The starting design is a 126-residue nanobody set against the helicase C-terminal domain of human eukaryotic initiation factor 4A-I. Every structure and outcome here comes from computation rather than experiment.

Target: GIRQFYINVEREEWKLDTLCDLYETLTITQAVIFINTRRKVDWLTEKMHARDFTVSAMHGDMDQKERDVIMREFRSGSSRVLITTDLLARGIDVQQVSLVINYDLPTNRENYIHRIGRGGRFGRKGVAINMVTEEDKRTLRDIETFYNTSIEEMPLNVADLI

Starting binder: EVQLVESGGGVVQPGGSLRLSCAASGFTLREYAMHWVRQAPGKGPEWVSSILRYSGLTLYADSVKGRFTISRDNSKNTLYLQMNSLRPEDTALYYCARTPRGFGNPEELLNSIDYSSQGTLVTVSS

The predicted pose of the binder on its target:
Amino acid sequence: GIRQFYINVEREEWKLDTLCDLYETLTITQAVIFINTRRKVDWLTEKMHARDFTVSAMHGDMDQKERDVIMREFRSGSSRVLITTDLLARGIDVQQVSLVINYDLPTNRENYIHRIGRGGRFGRKGVAINMVTEEDKRTLRDIETFYNTSIEEMPLNVADLI
Amino acid sequence: EVQLVESGGGVVQPGGSLRLSCAASGFTLREYAMHWVRQAPGKGPEWVSSILRYSGLTLYADSVKGRFTISRDNSKNTLYLQMNSLRPEDTALYYCARTPRGFGNPEELLNSIDYSSQGTLVTVSS
């Protein structure tokens, strides 16, 4: 199945730095980063690019042709990291992605399973990492309860599980 | 020239505490992931703790979690390891280490060290 972890970042403003620390892990295979709003996708993408990190994003201003190009590049493996919202992620088979990052916990807990996938891939492991602030701890527990699952603190060896 | 110089080792009774320091020169501590590694007599190196470069997130080996605290003081360019509730099995040579990037399993971290200090001996015995 999918191994589920959290990172306690304490405060929202520390999420960007935490994601930057994870970057080499994100690019081992492929990763999708979920954010709750289109504006925040654009913000994070700009901040990552300003620090010279290579990421792709589904932007709010893209037409369908532009989205198709981004999706094709991601499906082909040419692009390793995709930043997106739940809505903009249409067409991503999350079962094919070995690493999912919830930069924001989903506001609708039912979206959680759609982000991370329902089951493990045959012959491959999947990992989901949730970035949580102090304010997010209740939401994290609600997700655990709703899905009758366990979300543990992320281990040092998380890269071995992907 | 990059240098890492550690201090603070010594002999302590079980249950005691020590604080290790690692002064960095020739580079800015904040720009790298920093680690504490220990080597007990007759054994290979064992990763102890890390502090990540961007976030300052701290990570610990299971054997020391809850007892040891890694920290850094960027104004003094110094890394610290506060060791509490020491046990005889914590006896080892402790050294600090730098990696250019630092998130992975302990084996990958140990293999990616580009600079380390020479080490300071910590002995925990009655």

Numbering is sequential along each chain, not by an antibody scheme. The binder's CDR2 residues Leu52, Tyr54 and Ser55 gather around Asp21 on an acidic target helix, while its Arg101 pairs with target Glu24. Binder Trp47, Pro106 and Leu109 rest on Leu156 in a target loop. Each variant is built on the best design so far, called the reference.

## Variant 1: position 105

The swap is Asn105 to Arg. The asparagine touches target Asn157 and hydrogen-bonds to Asp160. The predicted effect on binding is neutral, and the reference stays. No reliable pose emerges, so the arginine's contacts are unknown.

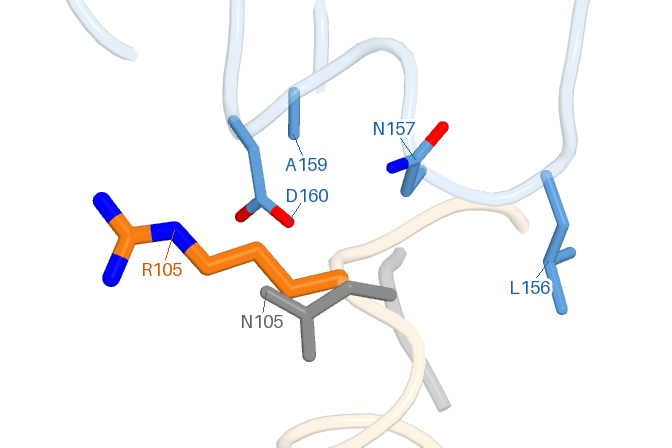
Asn105 to Arg, with the old side chain gray, the new one orange and target residues, including Asn157 and Asp160, blue. Here and below, any dashes link polar atoms that lie close in one sampled model; a bond that most other predictions lack is treated as absent in the text.

## Variant 2: positions 57, 104 and 106

The swaps are Leu57 to Arg, Gly104 to Trp and Pro106 to Val. The leucine touches target Ile7, and the proline rests on target Leu156, which the glycine only grazes. The variant shows improved predicted binding and becomes the reference.

The pose shifts. Arg57 hydrogen-bonds to the backbone of target Asn8, Val106 retains the proline's contact, and Trp104 lies against target Leu22, Met154 and Leu156. Covering this hydrophobic patch plausibly helps, though the three swaps share the credit.

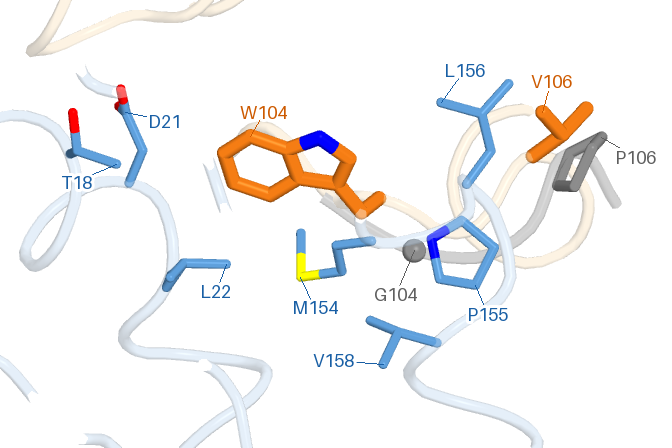
Gly104 to Trp and Pro106 to Val, with target Leu22, Met154 and Leu156.

## Variant 3: positions 59 and 105

Leu59 to Tyr accompanies Asn105 to Arg. The leucine touches target Leu156, while the asparagine meets target Ala159 and hydrogen-bonds to Asp160. This form is predicted to grip less tightly and is dropped.

Tyr59 still meets target Leu156, and Arg105 forms a salt bridge with target Asp160. However, binder Trp104 cedes target Leu22 and Met154 to binder Phe103, a rearrangement that may outweigh the new charge pair.

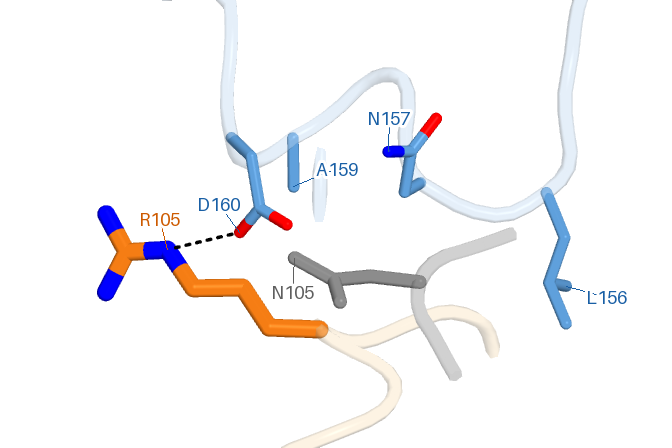
Asn105 to Arg, with target Ala159 and Asp160.

## Variant 4: positions 101 and 105

Arg101 to Asn replaces a residue lying against target Glu24, and Asn105 to His replaces the partner of target Ala159 and Asp160. With both in place, the target is predicted to be engaged better than by the reference, and both carry forward.

Asn101 hydrogen-bonds to target Glu24, while His105 keeps only target Ala159. One hydrogen bond is traded for another, so the contacts do not clearly explain the gain.

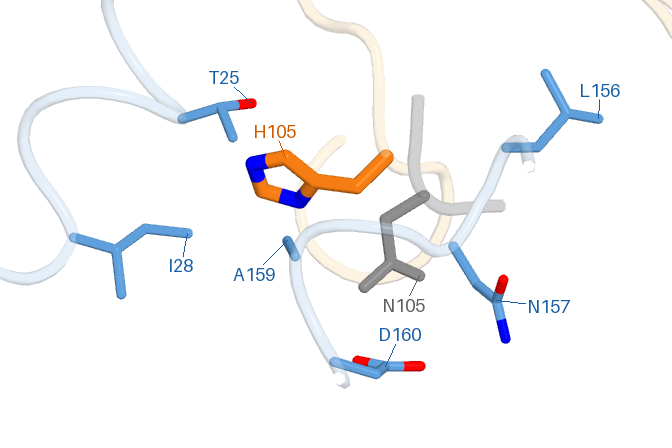
Asn105 to His, with target Ala159 and Asp160.

## Variant 5: position 104

The swap is Trp104 to Ala, where the indole touches target Thr18, Asp21, Leu22 and Met154. In the model, this mutant looks like a large step backward, and tryptophan stays.

Ala104 makes only a backbone hydrogen bond to target Thr25. New contacts from binder Phe103 fail to compensate, suggesting that the patch needs a large hydrophobic side chain at 104.

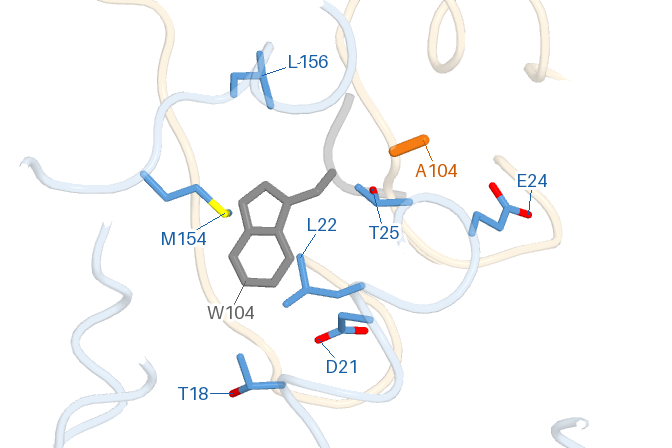
Trp104 to Ala, with target Leu22, Thr25 and Met154.

## Variant 6: positions 54, 55 and 102

The swaps are Tyr54 to Asp, Ser55 to Arg and Gly102 to Arg. The tyrosine contacts target Asp17, Cys20, Asp21, Arg51 and Phe53. Both it and the serine hydrogen-bond to target Asp21, while the glycine brushes Asp21 and Glu24. In sum, the prediction is a major setback, and the reference stands.

The binder cannot be placed confidently. Trading an aromatic ring for a negative charge beside an acidic helix is one possible cause.

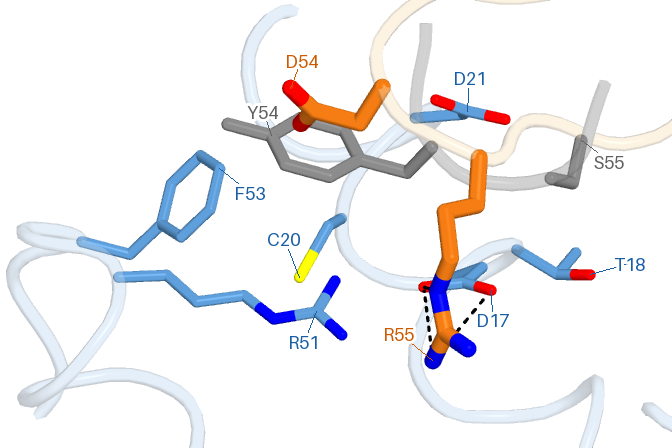
Tyr54 to Asp and Ser55 to Arg, with target Asp17, Asp21 and Phe53.

## Variant 7: positions 54 and 101

Tyr54 to His alters the same broad contact, and Asn101 to Lys replaces a hydrogen-bond partner of target Glu24. The computed effect is strongly unfavorable for binding, and neither is kept.

The pose is uncertain. A smaller, more polar ring may cover the helix poorly, but the lysine could also be responsible.

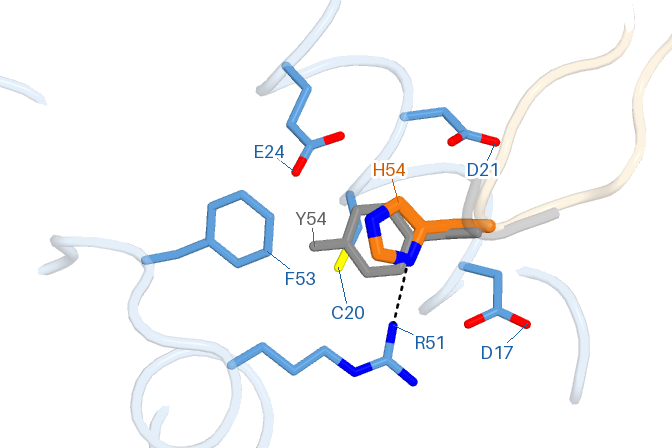
Tyr54 to His, with target Cys20, Asp21 and Phe53.

## Variant 8: positions 101 and 102

Asn101 to Arg comes with Gly102 to Phe. The asparagine hydrogen-bonds to target Glu24, and the glycine skims Asp21 and Glu24. The variant shows improved modelled binding and becomes the reference.

Arg101 forms a salt bridge with target Glu24, while Phe102 makes only glancing contacts. Binder Trp104 leaves target Asp21 but gains Leu156 and a backbone hydrogen bond with Val158. The charge pair and the reseated tryptophan may both contribute.

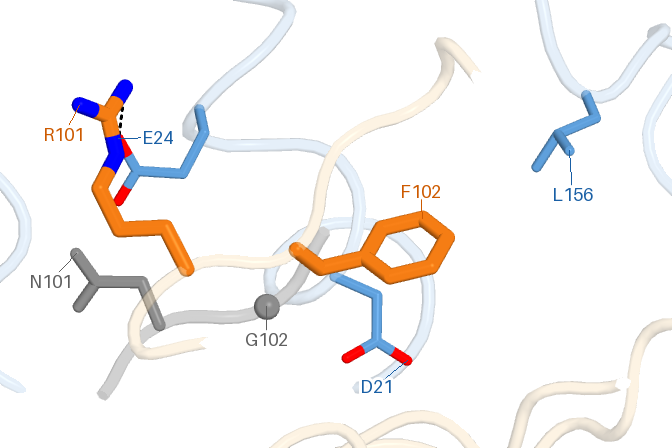
Asn101 to Arg and Gly102 to Phe, with target Asp21, Glu24 and Leu156.

## Variant 9: position 113

Ile113 to Leu changes a residue with no lasting target contact. This form is predicted to grip more tightly and carries forward.

Leu113 also stays off the target, but binder Arg101, Phe102 and Phe103 gain contacts with target Phe53, Leu156 and Ala159, respectively. The effect is presumably indirect.

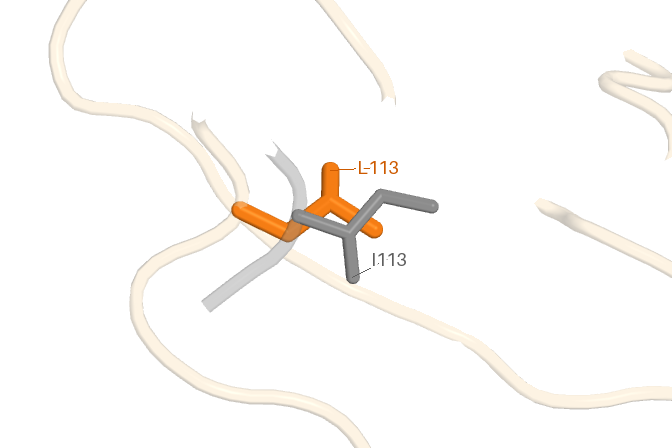
Ile113 to Leu, with no target residue near enough to draw.

## Variant 10: positions 31, 103 and 105

The swaps are Glu31 to Lys in CDR1, Phe103 to Ile and His105 to Gln. The glutamate has no stable contact, and the phenylalanine touches target Glu24, Ile28 and Ala159. The histidine now meets target Asn157 and hydrogen-bonds to Asp160. With these swaps, predicted engagement is better, giving a new reference.

Gln105 preserves the histidine's contacts, while Lys31 and Ile103 have no steady partners. The contacts leave the gain unexplained, though a more positive binder may suit this acidic surface.

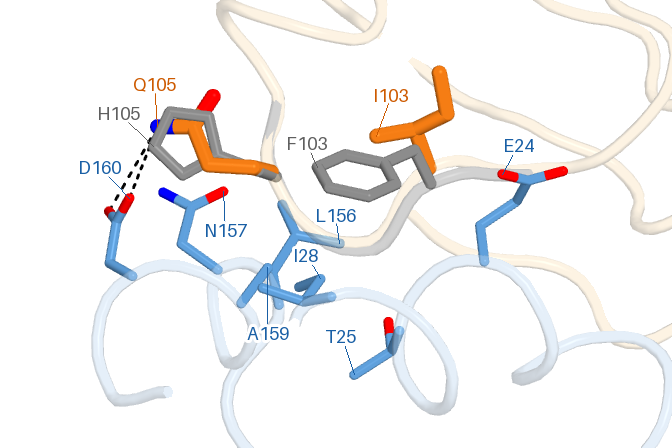
His105 to Gln and Phe103 to Ile, with target Ile28, Asn157 and Asp160.

## Variant 11: positions 54, 57 and 104

The swaps are Tyr54 to Phe, Arg57 to Tyr and Trp104 to Gly. Tyr54 spans the target's acidic helix, Arg51 and Phe53, while Arg57 meets target Ile7 and Asn8. Trp104 covers the hydrophobic patch and hydrogen-bonds to the target backbone. The mutant looks like a large step backward in prediction and is set aside.

Phe54 loses target Arg51 and Phe53, and Tyr57 hydrogen-bonds to target Glu153 instead of Asn8. Gly104 retains only a backbone bond with target Ala159. Given the alanine result, losing the indole probably contributes.

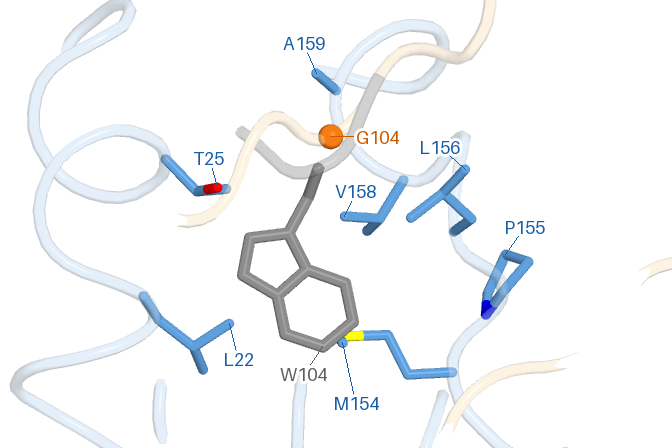
Trp104 to Gly, with target Leu22, Met154, Leu156 and Val158.

## Variant 12: positions 52, 55 and 101

Leu52 to His and Ser55 to His change two partners of target Asp21, while Arg101 to Met changes the partner of target Glu24 and Phe53. Overall, the prediction is a severe setback, and the reference holds.

No dependable pose results. Crowding around target Asp21 and loss of the salt bridge are both plausible causes.

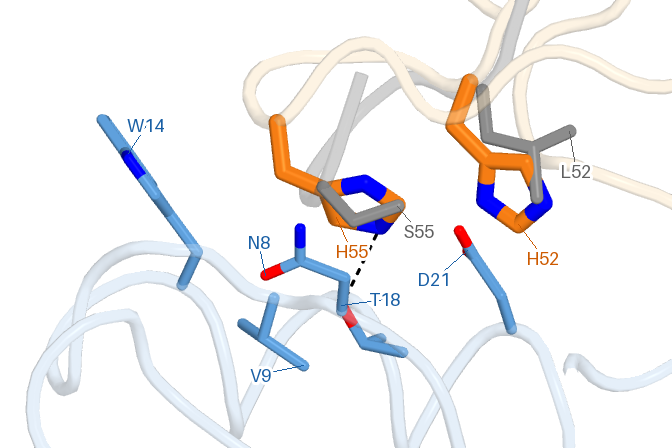
Ser55 to His and Leu52 to His near target Thr18 and Asp21, with the old binder overlaid on the new pose.

## Variant 13: position 52

Leu52 to Lys alone replaces a side chain resting on target Asp21. The predicted effect is strongly unfavorable for binding, so leucine remains.

The pose is unresolved. Despite its complementary charge, lysine may disturb the close fit of binder Tyr54 and Ser55 around that aspartate.

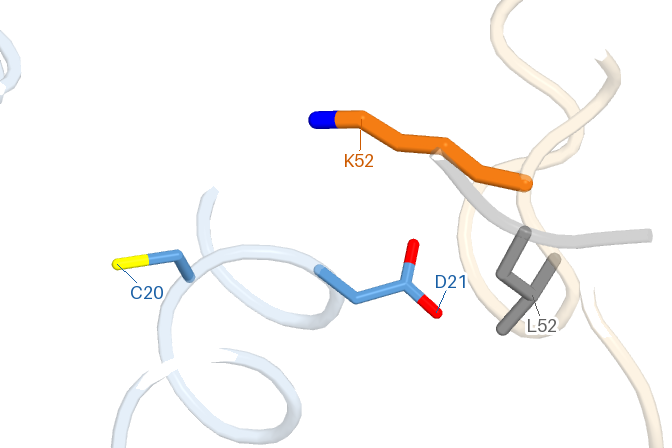
Leu52 to Lys, with target Cys20 and Asp21.

## Variant 14: position 59

Leu59 to Ile alters a CDR2 residue that now only grazes target Leu156. The variant shows essentially unchanged predicted binding, and the reference stays. Isoleucine makes the same marginal contact, probably too little for its shape to matter.

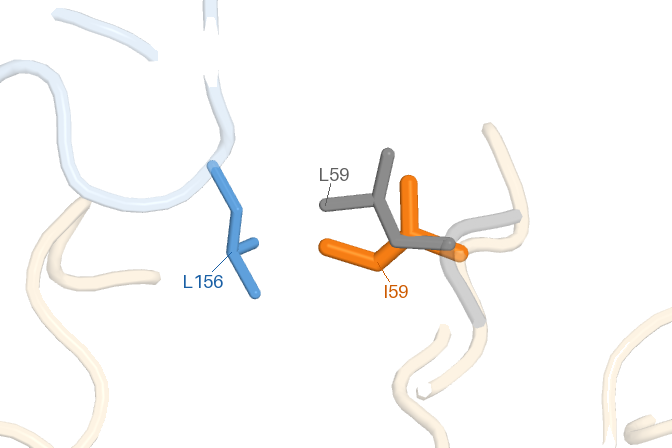
Leu59 to Ile, with target Leu156.

## The resulting design

Variant 10 is the best overall, with a confidently modelled interface and far better predicted binding than the start.

Final binder: EVQLVESGGGVVQPGGSLRLSCAASGFTLRKYAMHWVRQAPGKGPEWVSSILRYSGRTLYADSVKGRFTISRDNSKNTLYLQMNSLRPEDTALYYCARTPRFIWQVEELLNSLDYSSQGTLVTVSS

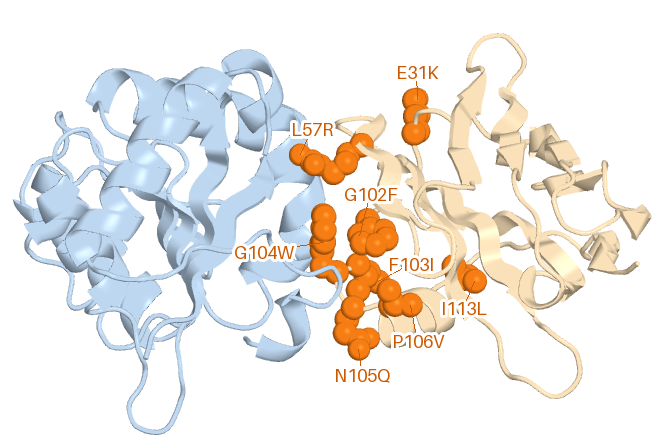
The final complex, with the target pale blue, the binder pale orange and side chains that differ from the start as orange spheres.

The predictions favor two aromatic anchors. Binder Trp104 covers target Leu22, Met154, Leu156 and Val158, while binder Tyr54 lies along the acidic helix, with aliphatic Leu52 and small, polar Ser55 beside it. Arginines at binder positions 57 and 101 reach the target's Asn8 backbone and Glu24, respectively. Hydrophobic binder residues at 47, 102 and 106 surround target Leu156, and a neutral hydrogen-bond donor at 105 suits target Asp160.

The predictions disfavor shrinking residue 104 or placing lysine at 52, and every combination that replaces Tyr54 or Ser55 fares poorly. A nearby target carboxylate is not reason enough to add a positive charge.